# Nanobody replacements against a DUF1993 domain-containing protein

The target is a DUF1993 domain-containing protein from Pseudomonadota: MFPLIRQVQVAADFAKSVSARLVGIEVPVYEDNEQTFADLQARISKTLLFIESLAPKQFEGSGTREIVLRPGTPKEKKLLGHNYLTNYGLPQFFFHVTTAYAILRPNGLGVGKGDFMGTF

The starting binder is a nanobody, numbered sequentially along its chain: QVQLVQSGGGLVQAGGSLRLSCAASVRDATLLVMGWYRQAPGKQRELVADINNKGRTVYADSGKGRFTISRDNAKNTVYLQMNRLKPEDTAVYYCHAIFSSRRSSHAWGQGTQVTVSS

All structures and outcomes described here are computed predictions, and none comes from an experiment.

## Trial 1: asparagine 53 to serine

Binder Asn53, in CDR2, rests against target Ser53 and hydrogen-bonds to its backbone. The bottom line on serine is far poorer predicted binding, so the starting sequence remains the working design. The variant cannot be placed reliably on the target. Serine may be too short to make the amide's hydrogen bond.

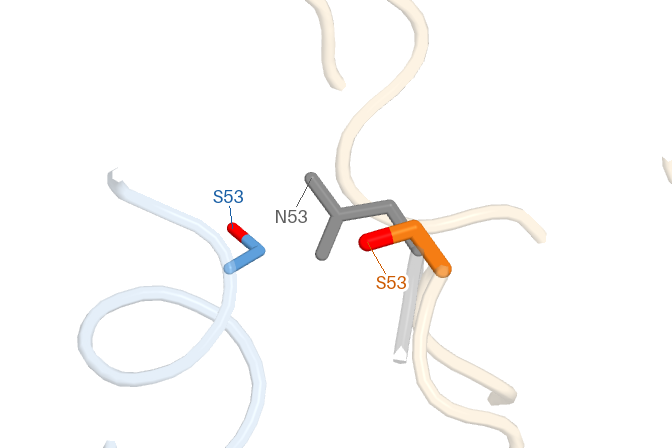
Asparagine 53 to serine beside target Ser53, with the old side chain gray, the new one orange and the target blue. Only one of the repeated predictions is pictured each time, with dashes for its possible hydrogen bonds; the text goes by what most predictions agree on, which may be fewer bonds.

## Trial 2: serine 104 to glycine

Binder Ser104, in CDR3, only grazes target Glu26. The change to glycine is predicted to be about neutral for binding and is not kept. Gly104 has no consistent target contact, which suggests that the serine's light touch contributes little.

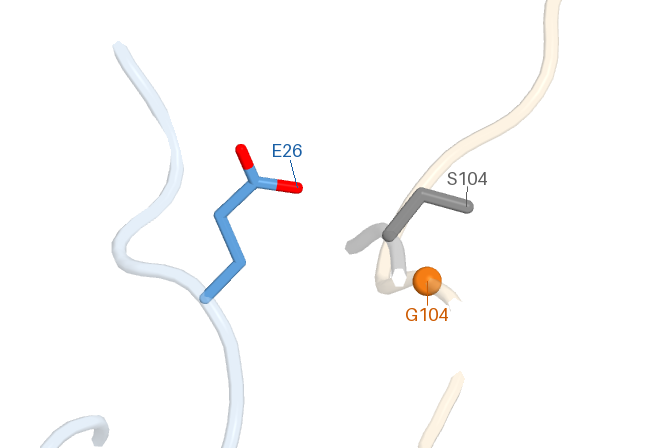
Serine 104 to glycine, with target Glu26.

## Trial 3: valine 33 to methionine

Binder Val33, in CDR1, lies against target Leu49. With methionine here, the binder is predicted to hold the target more tightly, and this becomes the working design.

Met33 reaches target Phe50 as well as Leu49. Elsewhere, binder Gln44 meets target Asn33 and binder Val58 meets target Lys46, while binder Asp50 eases off target Leu49. The longer, flexible side chain probably covers this hydrophobic part of the helix more fully.

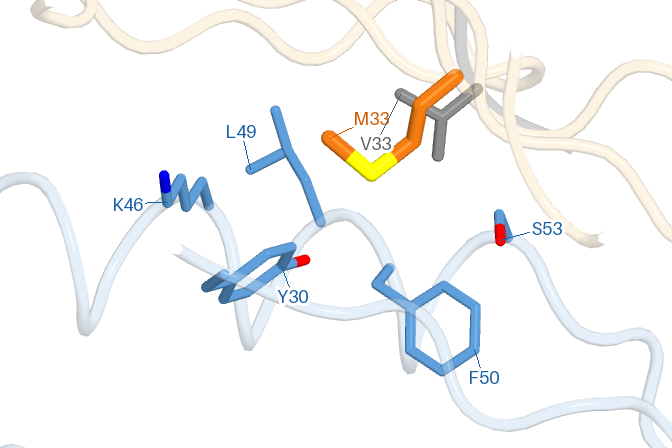
Valine 33 to methionine, with target Tyr30, Lys46, Leu49, Phe50 and Ser53.

## Trial 4: serine 104 to glycine

With Met33 in place, binder Ser104 still just brushes target Glu26. Glycine on this background is a probable wash for predicted binding, and serine stays. Gly104 makes the same faint contact, so the hydroxyl again appears dispensable.

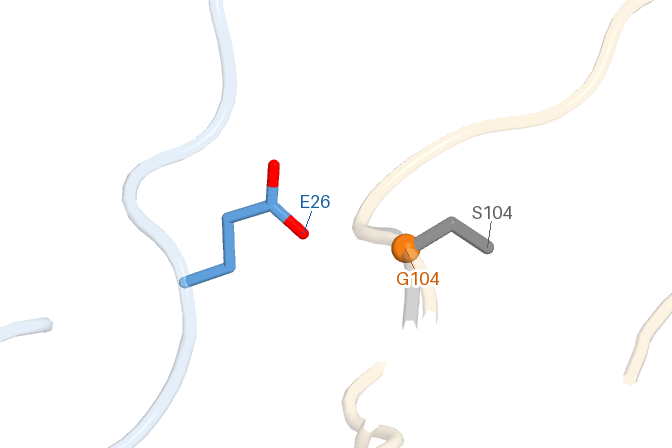
Serine 104 to glycine, beside target Glu26.

## Trial 5: asparagine 52 to phenylalanine

Binder Asn52, in CDR2, sits against target Leu49 and hydrogen-bonds to that residue's backbone and to target Glu52. The bottom line on phenylalanine is much weaker predicted binding, and Asn52 stays. No dependable bound arrangement emerges. The ring cannot supply the amide's hydrogen bonds and may be too bulky so close to the helix.

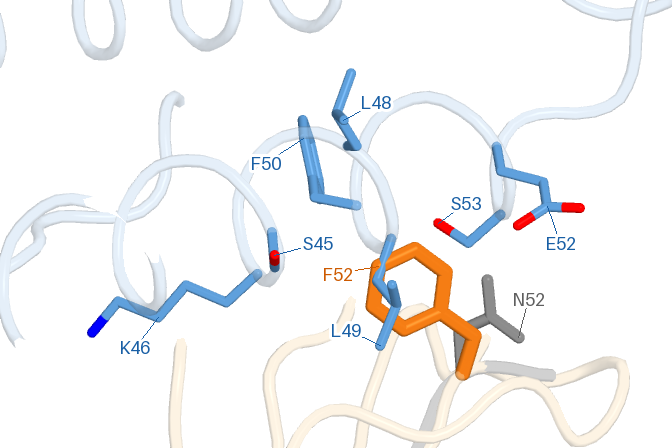
Asparagine 52 to phenylalanine, with the variant laid onto the earlier design's pose near target residues including Leu49, Glu52 and Ser53.

## Trial 6: methionine 33 to isoleucine

Binder Met33 contacts target Leu49 and Phe50. The change to isoleucine is predicted to hurt binding, so methionine is retained.

Ile33 touches the same residues, but binder Gln44 and Arg45 lose their contacts with target Asn33, and binder Val58 leaves target Lys46. Isoleucine, like the original valine, branches next to the backbone. An unbranched chain may let the rest of the binder settle better.

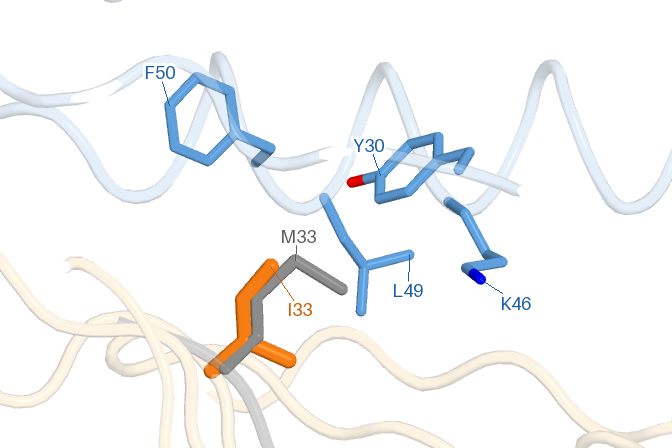
Methionine 33 to isoleucine, with target Tyr30, Lys46, Leu49 and Phe50.

## Trial 7: asparagine 53 to glutamine

Binder Asn53 both leans on target Ser53 and bonds to its backbone. With glutamine, the binder is expected to hold the target more loosely, and the replacement is dropped.

Gln53 keeps the hydrogen bond but loses the packing. Since the shorter serine also fares badly, the site seems to favor an amide at asparagine's length.

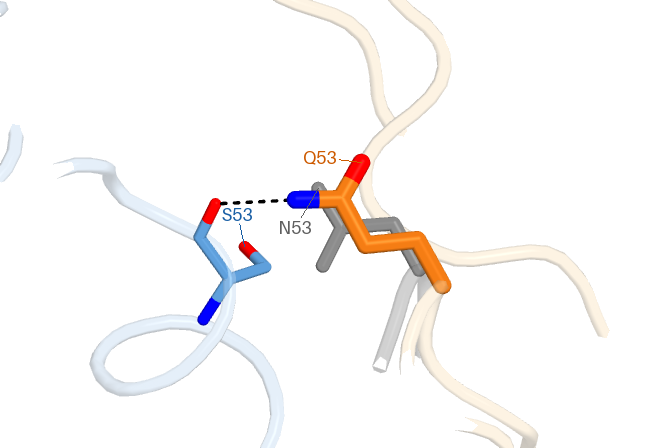
Asparagine 53 to glutamine, with target Ser53.

## Trial 8: leucine 32 to tryptophan

Binder Leu32, in CDR1, nestles against target Phe50, Ser53 and Leu54. Tryptophan here is a large predicted impairment, and leucine stays.

Trp32 keeps target Ser53 and Leu54 but trades Phe50 for Gln58, and binder Asp61 loses its contact with target Ala38. The broad indole probably cannot fit where leucine does, giving up a hydrophobic partner for a polar one.

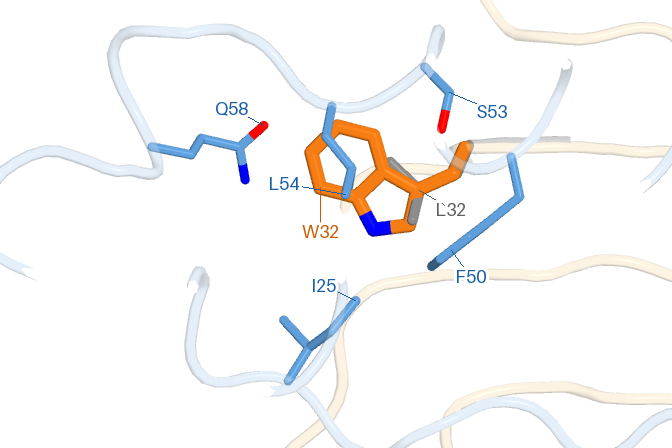
Leucine 32 to tryptophan, with target Ile25, Phe50, Ser53, Leu54 and Gln58.

## Trial 9: isoleucine 98 to tyrosine

Binder Ile98, in CDR3, spans Pro28 and Tyr30 in a target loop and Phe50 on the target helix. The bottom line on tyrosine is poorer computed binding, so the working design is unchanged.

Tyr98 retains only target Pro28, and binder Gln44 and Arg45 lose their contacts with target Asn33. A compact aliphatic side chain likely suits the junction of loop and helix better than a long, flat ring with a polar tip.

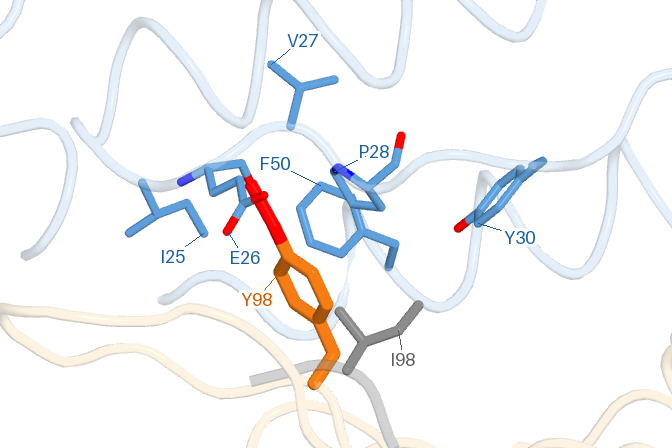
Isoleucine 98 to tyrosine, with target residues including Pro28, Tyr30 and Phe50.

## Trial 10: histidine 106 to glutamine

Binder His106, in CDR3, makes no lasting contact with the target. The change to glutamine is predicted to help binding, and it joins Met33 in the working design.

Gln106 lies against target Pro28 and hydrogen-bonds to the backbone of target Val29. Binder Arg45 gains a salt bridge with target Glu31, and binder Ser105 also meets Pro28. The flexible amide probably reaches a backbone group that histidine's ring cannot, helping to secure the target loop.

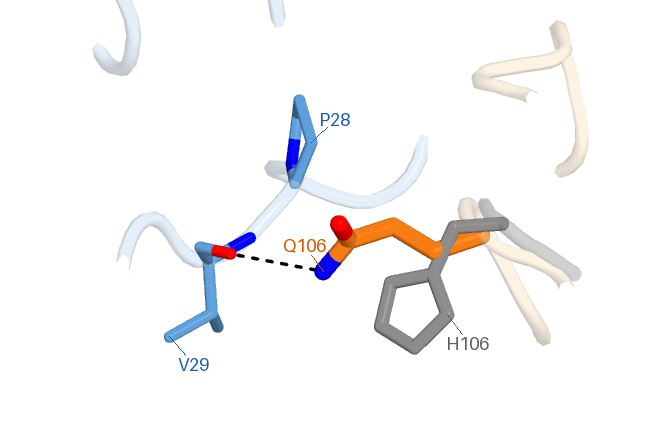
Histidine 106 to glutamine, with target Pro28 and Val29.

## Trial 11: asparagine 52 to arginine

In the working design, binder Asn52 touches target Leu49 and hydrogen-bonds to its backbone. With arginine, the binder is predicted to hold the target far more loosely, and asparagine is kept.

Arg52 still touches Leu49 and forms a salt bridge with target Glu52, but the backbone bond is gone and the binder sits differently on the target. As with phenylalanine, a large side chain seems to disrupt a close fit, even when its charge is complementary.

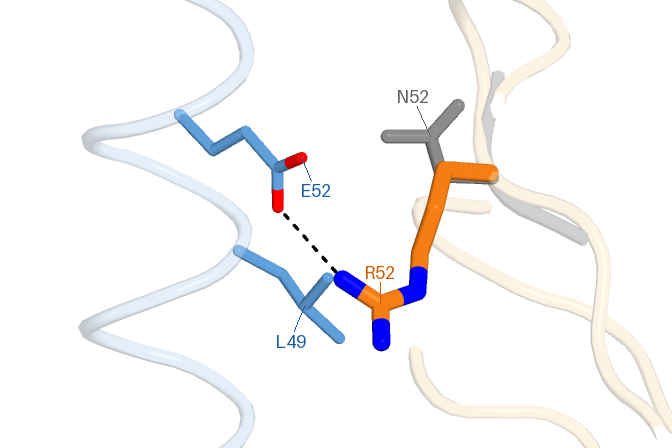
Asparagine 52 to arginine, with the old binder laid onto the new pose beside target Leu49 and Glu52.

## Trial 12: phenylalanine 99 to alanine

Binder Phe99, in CDR3, has no persistent target contact. Alanine here is a predicted improvement and is carried forward with Met33 and Gln106.

Ala99 itself only skims target Ile25. Binder Ser105 gains hydrogen bonds to the backbone and side chain of target Glu26 while leaving target Pro28, and binder Gln106 now also rests on target Val29. The benefit is probably indirect: removing the ring may let CDR3 settle against the target loop.

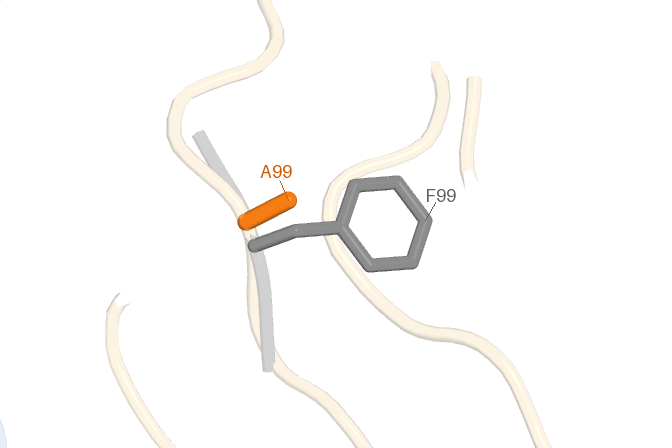
Phenylalanine 99 to alanine, with no target residue close enough to be drawn.

## Trial 13: arginine 103 to glutamate

Binder Arg103, in CDR3, has only marginal contact with target Glu26. The bottom line on glutamate is that predicted binding is essentially unaffected, and arginine stays.

Glu103 is just as peripheral, though binder Asp61 gains a contact with target Ala38. Tolerance of a charge reversal near an acidic residue suggests that this side chain mostly faces solvent.

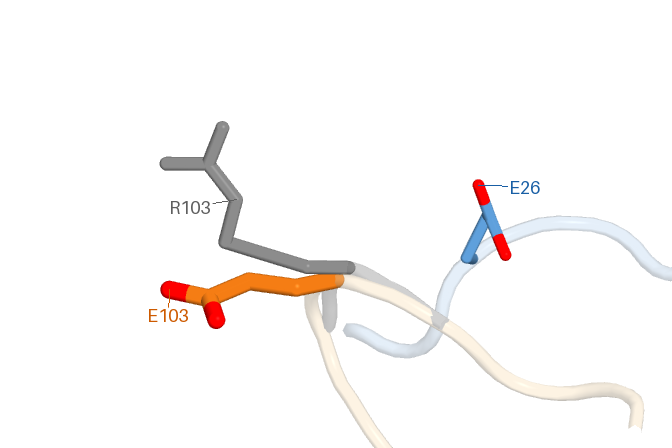
Arginine 103 to glutamate, with target Glu26.

## Trial 14: arginine 102 to proline

Binder Arg102, in CDR3, lightly brushes target Gly24, Ile25 and Glu26. The change to proline is about neutral for modelled binding and is not adopted. Pro102 brushes the same residues, so the charge appears unnecessary and the loop seems to accept a stiffer backbone here.

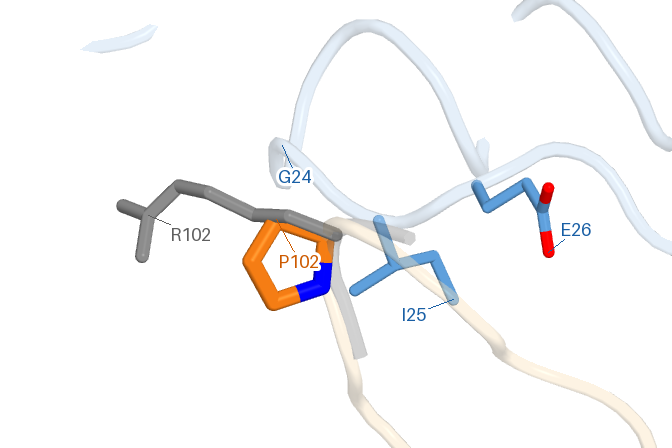
Arginine 102 to proline, with target Gly24, Ile25 and Glu26.

## Trial 15: valine 58 to lysine

Binder Val58, in CDR2, sits on Ala42, Ser45 and Leu49 along the target helix. With lysine, the binder is expected to hold the target much more loosely, and valine remains.

Lys58 keeps target Ser45 and Leu49 but loses Ala42, and binder Gln44 and Arg45 let go of target Asn33. A long, charged chain probably fits this snug site poorly, and nearby target Lys46 may repel it.

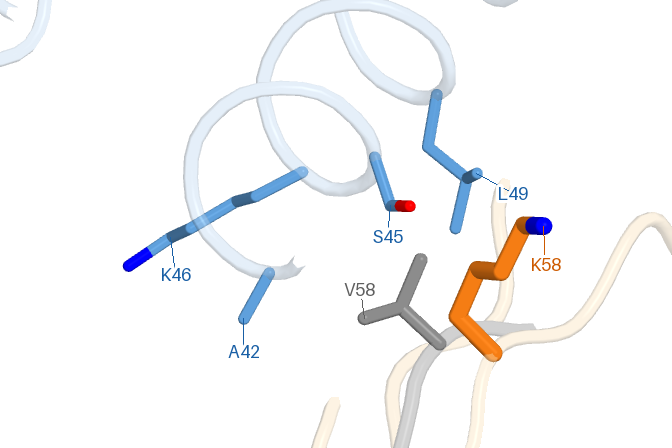
Valine 58 to lysine, with target Ala42, Ser45, Lys46 and Leu49.

## Trial 16: alanine 99 to tyrosine

Binder Ala99 makes only glancing contact with target Ile25. Tyrosine here is a predicted impairment, so alanine stays.

Tyr99 finds no stable partner on the target. Binder Ser105 loses part of its hydrogen bonding with target Glu26, and binder Gln44 loses its hydrogen bond to target Asn33. Both aromatic residues do worse than alanine here, supporting the inference that bulk keeps CDR3 from its most useful shape.

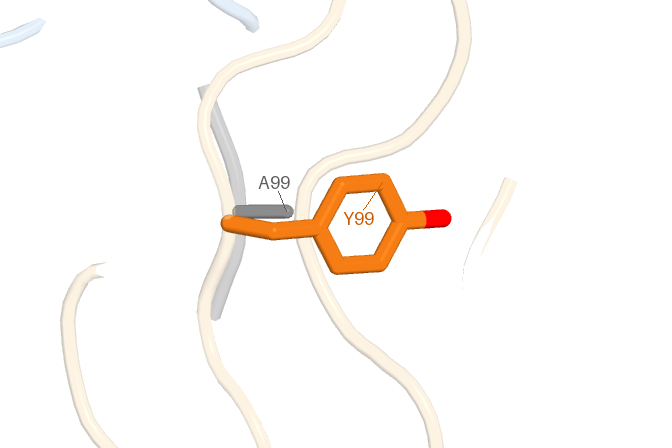
Alanine 99 to tyrosine, with no target residue near enough to be shown.

## Trial 17: aspartate 50 to threonine

Binder Asp50, in CDR2, scarcely reaches target Lys46 and Leu49. Threonine is a probable wash for predicted binding and is not kept. Thr50 has the same slight contacts, which suggests that aspartate's charge gains little from the neighboring lysine.

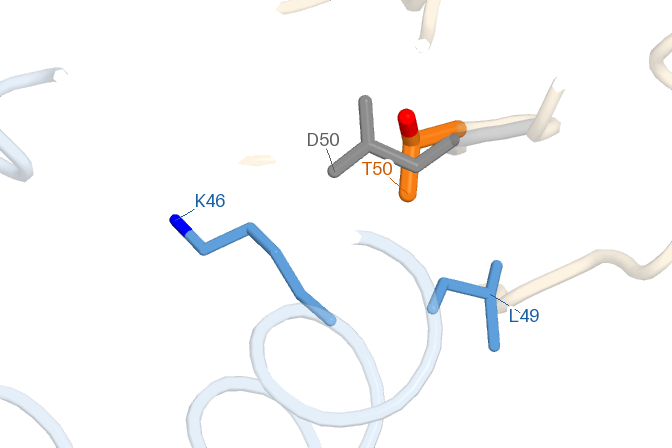
Aspartate 50 to threonine, with target Lys46 and Leu49.

## The final design

The best design overall comes from trial 12 and combines valine 33 to methionine, phenylalanine 99 to alanine and histidine 106 to glutamine. It is predicted to bind far better than the starting nanobody, and its interface is modelled with confidence.

Its sequence is: QVQLVQSGGGLVQAGGSLRLSCAASVRDATLLMMGWYRQAPGKQRELVADINNKGRTVYADSGKGRFTISRDNAKNTVYLQMNRLKPEDTAVYYCHAIASSRRSSQAWGQGTQVTVSS

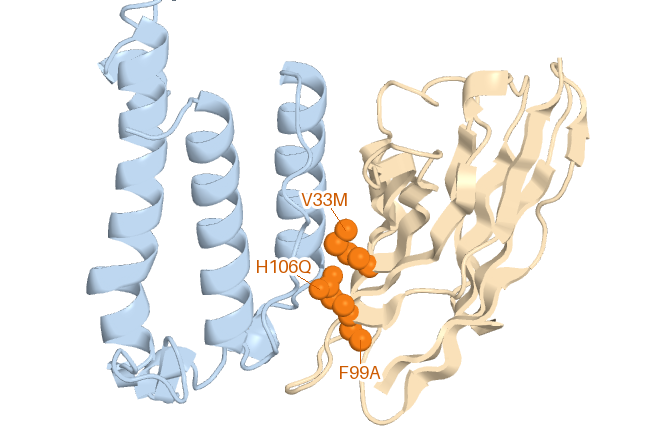
The whole final complex, with the target pale blue, the binder pale orange and the side chains that differ from the start as orange spheres.

## What this target wants from a binder

Along the target helix, the predictions favor aliphatic side chains of moderate size. Binder Leu32 covers target Ser53 and Leu54, unbranched Met33 covers target Leu49 and Phe50, and Val58 covers target Ala42, Ser45 and Leu49. Binder Ile98 links target Phe50 to the loop. Beside this patch, the short amides of binder Asn52 and Asn53 bond to the helix backbone, and every replacement tried at either lowers predicted binding.

At the target loop, the predictions favor hydrogen-bonding groups: binder Gln106 for target Val29 and binder Ser105 for target Glu26, apparently aided by a small residue at binder position 99. Framework residues Gln44 and Arg45 engage target Asn33, and several poorer variants lose those contacts. Binder Tyr37 bonds to target Lys46, Lys54 and Arg56 to target Glu52, and Ser101 to target Glu26. Of these polar residues, only position 106 is tested directly.

The predictions argue against the aromatic replacements tried at binder positions 32, 52, 98 and 99, long positive side chains at 52 and 58, and branching next to the backbone at 33. The replacements at binder positions 50, 102, 103 and 104, which lie at the margins of contact, make little predicted difference.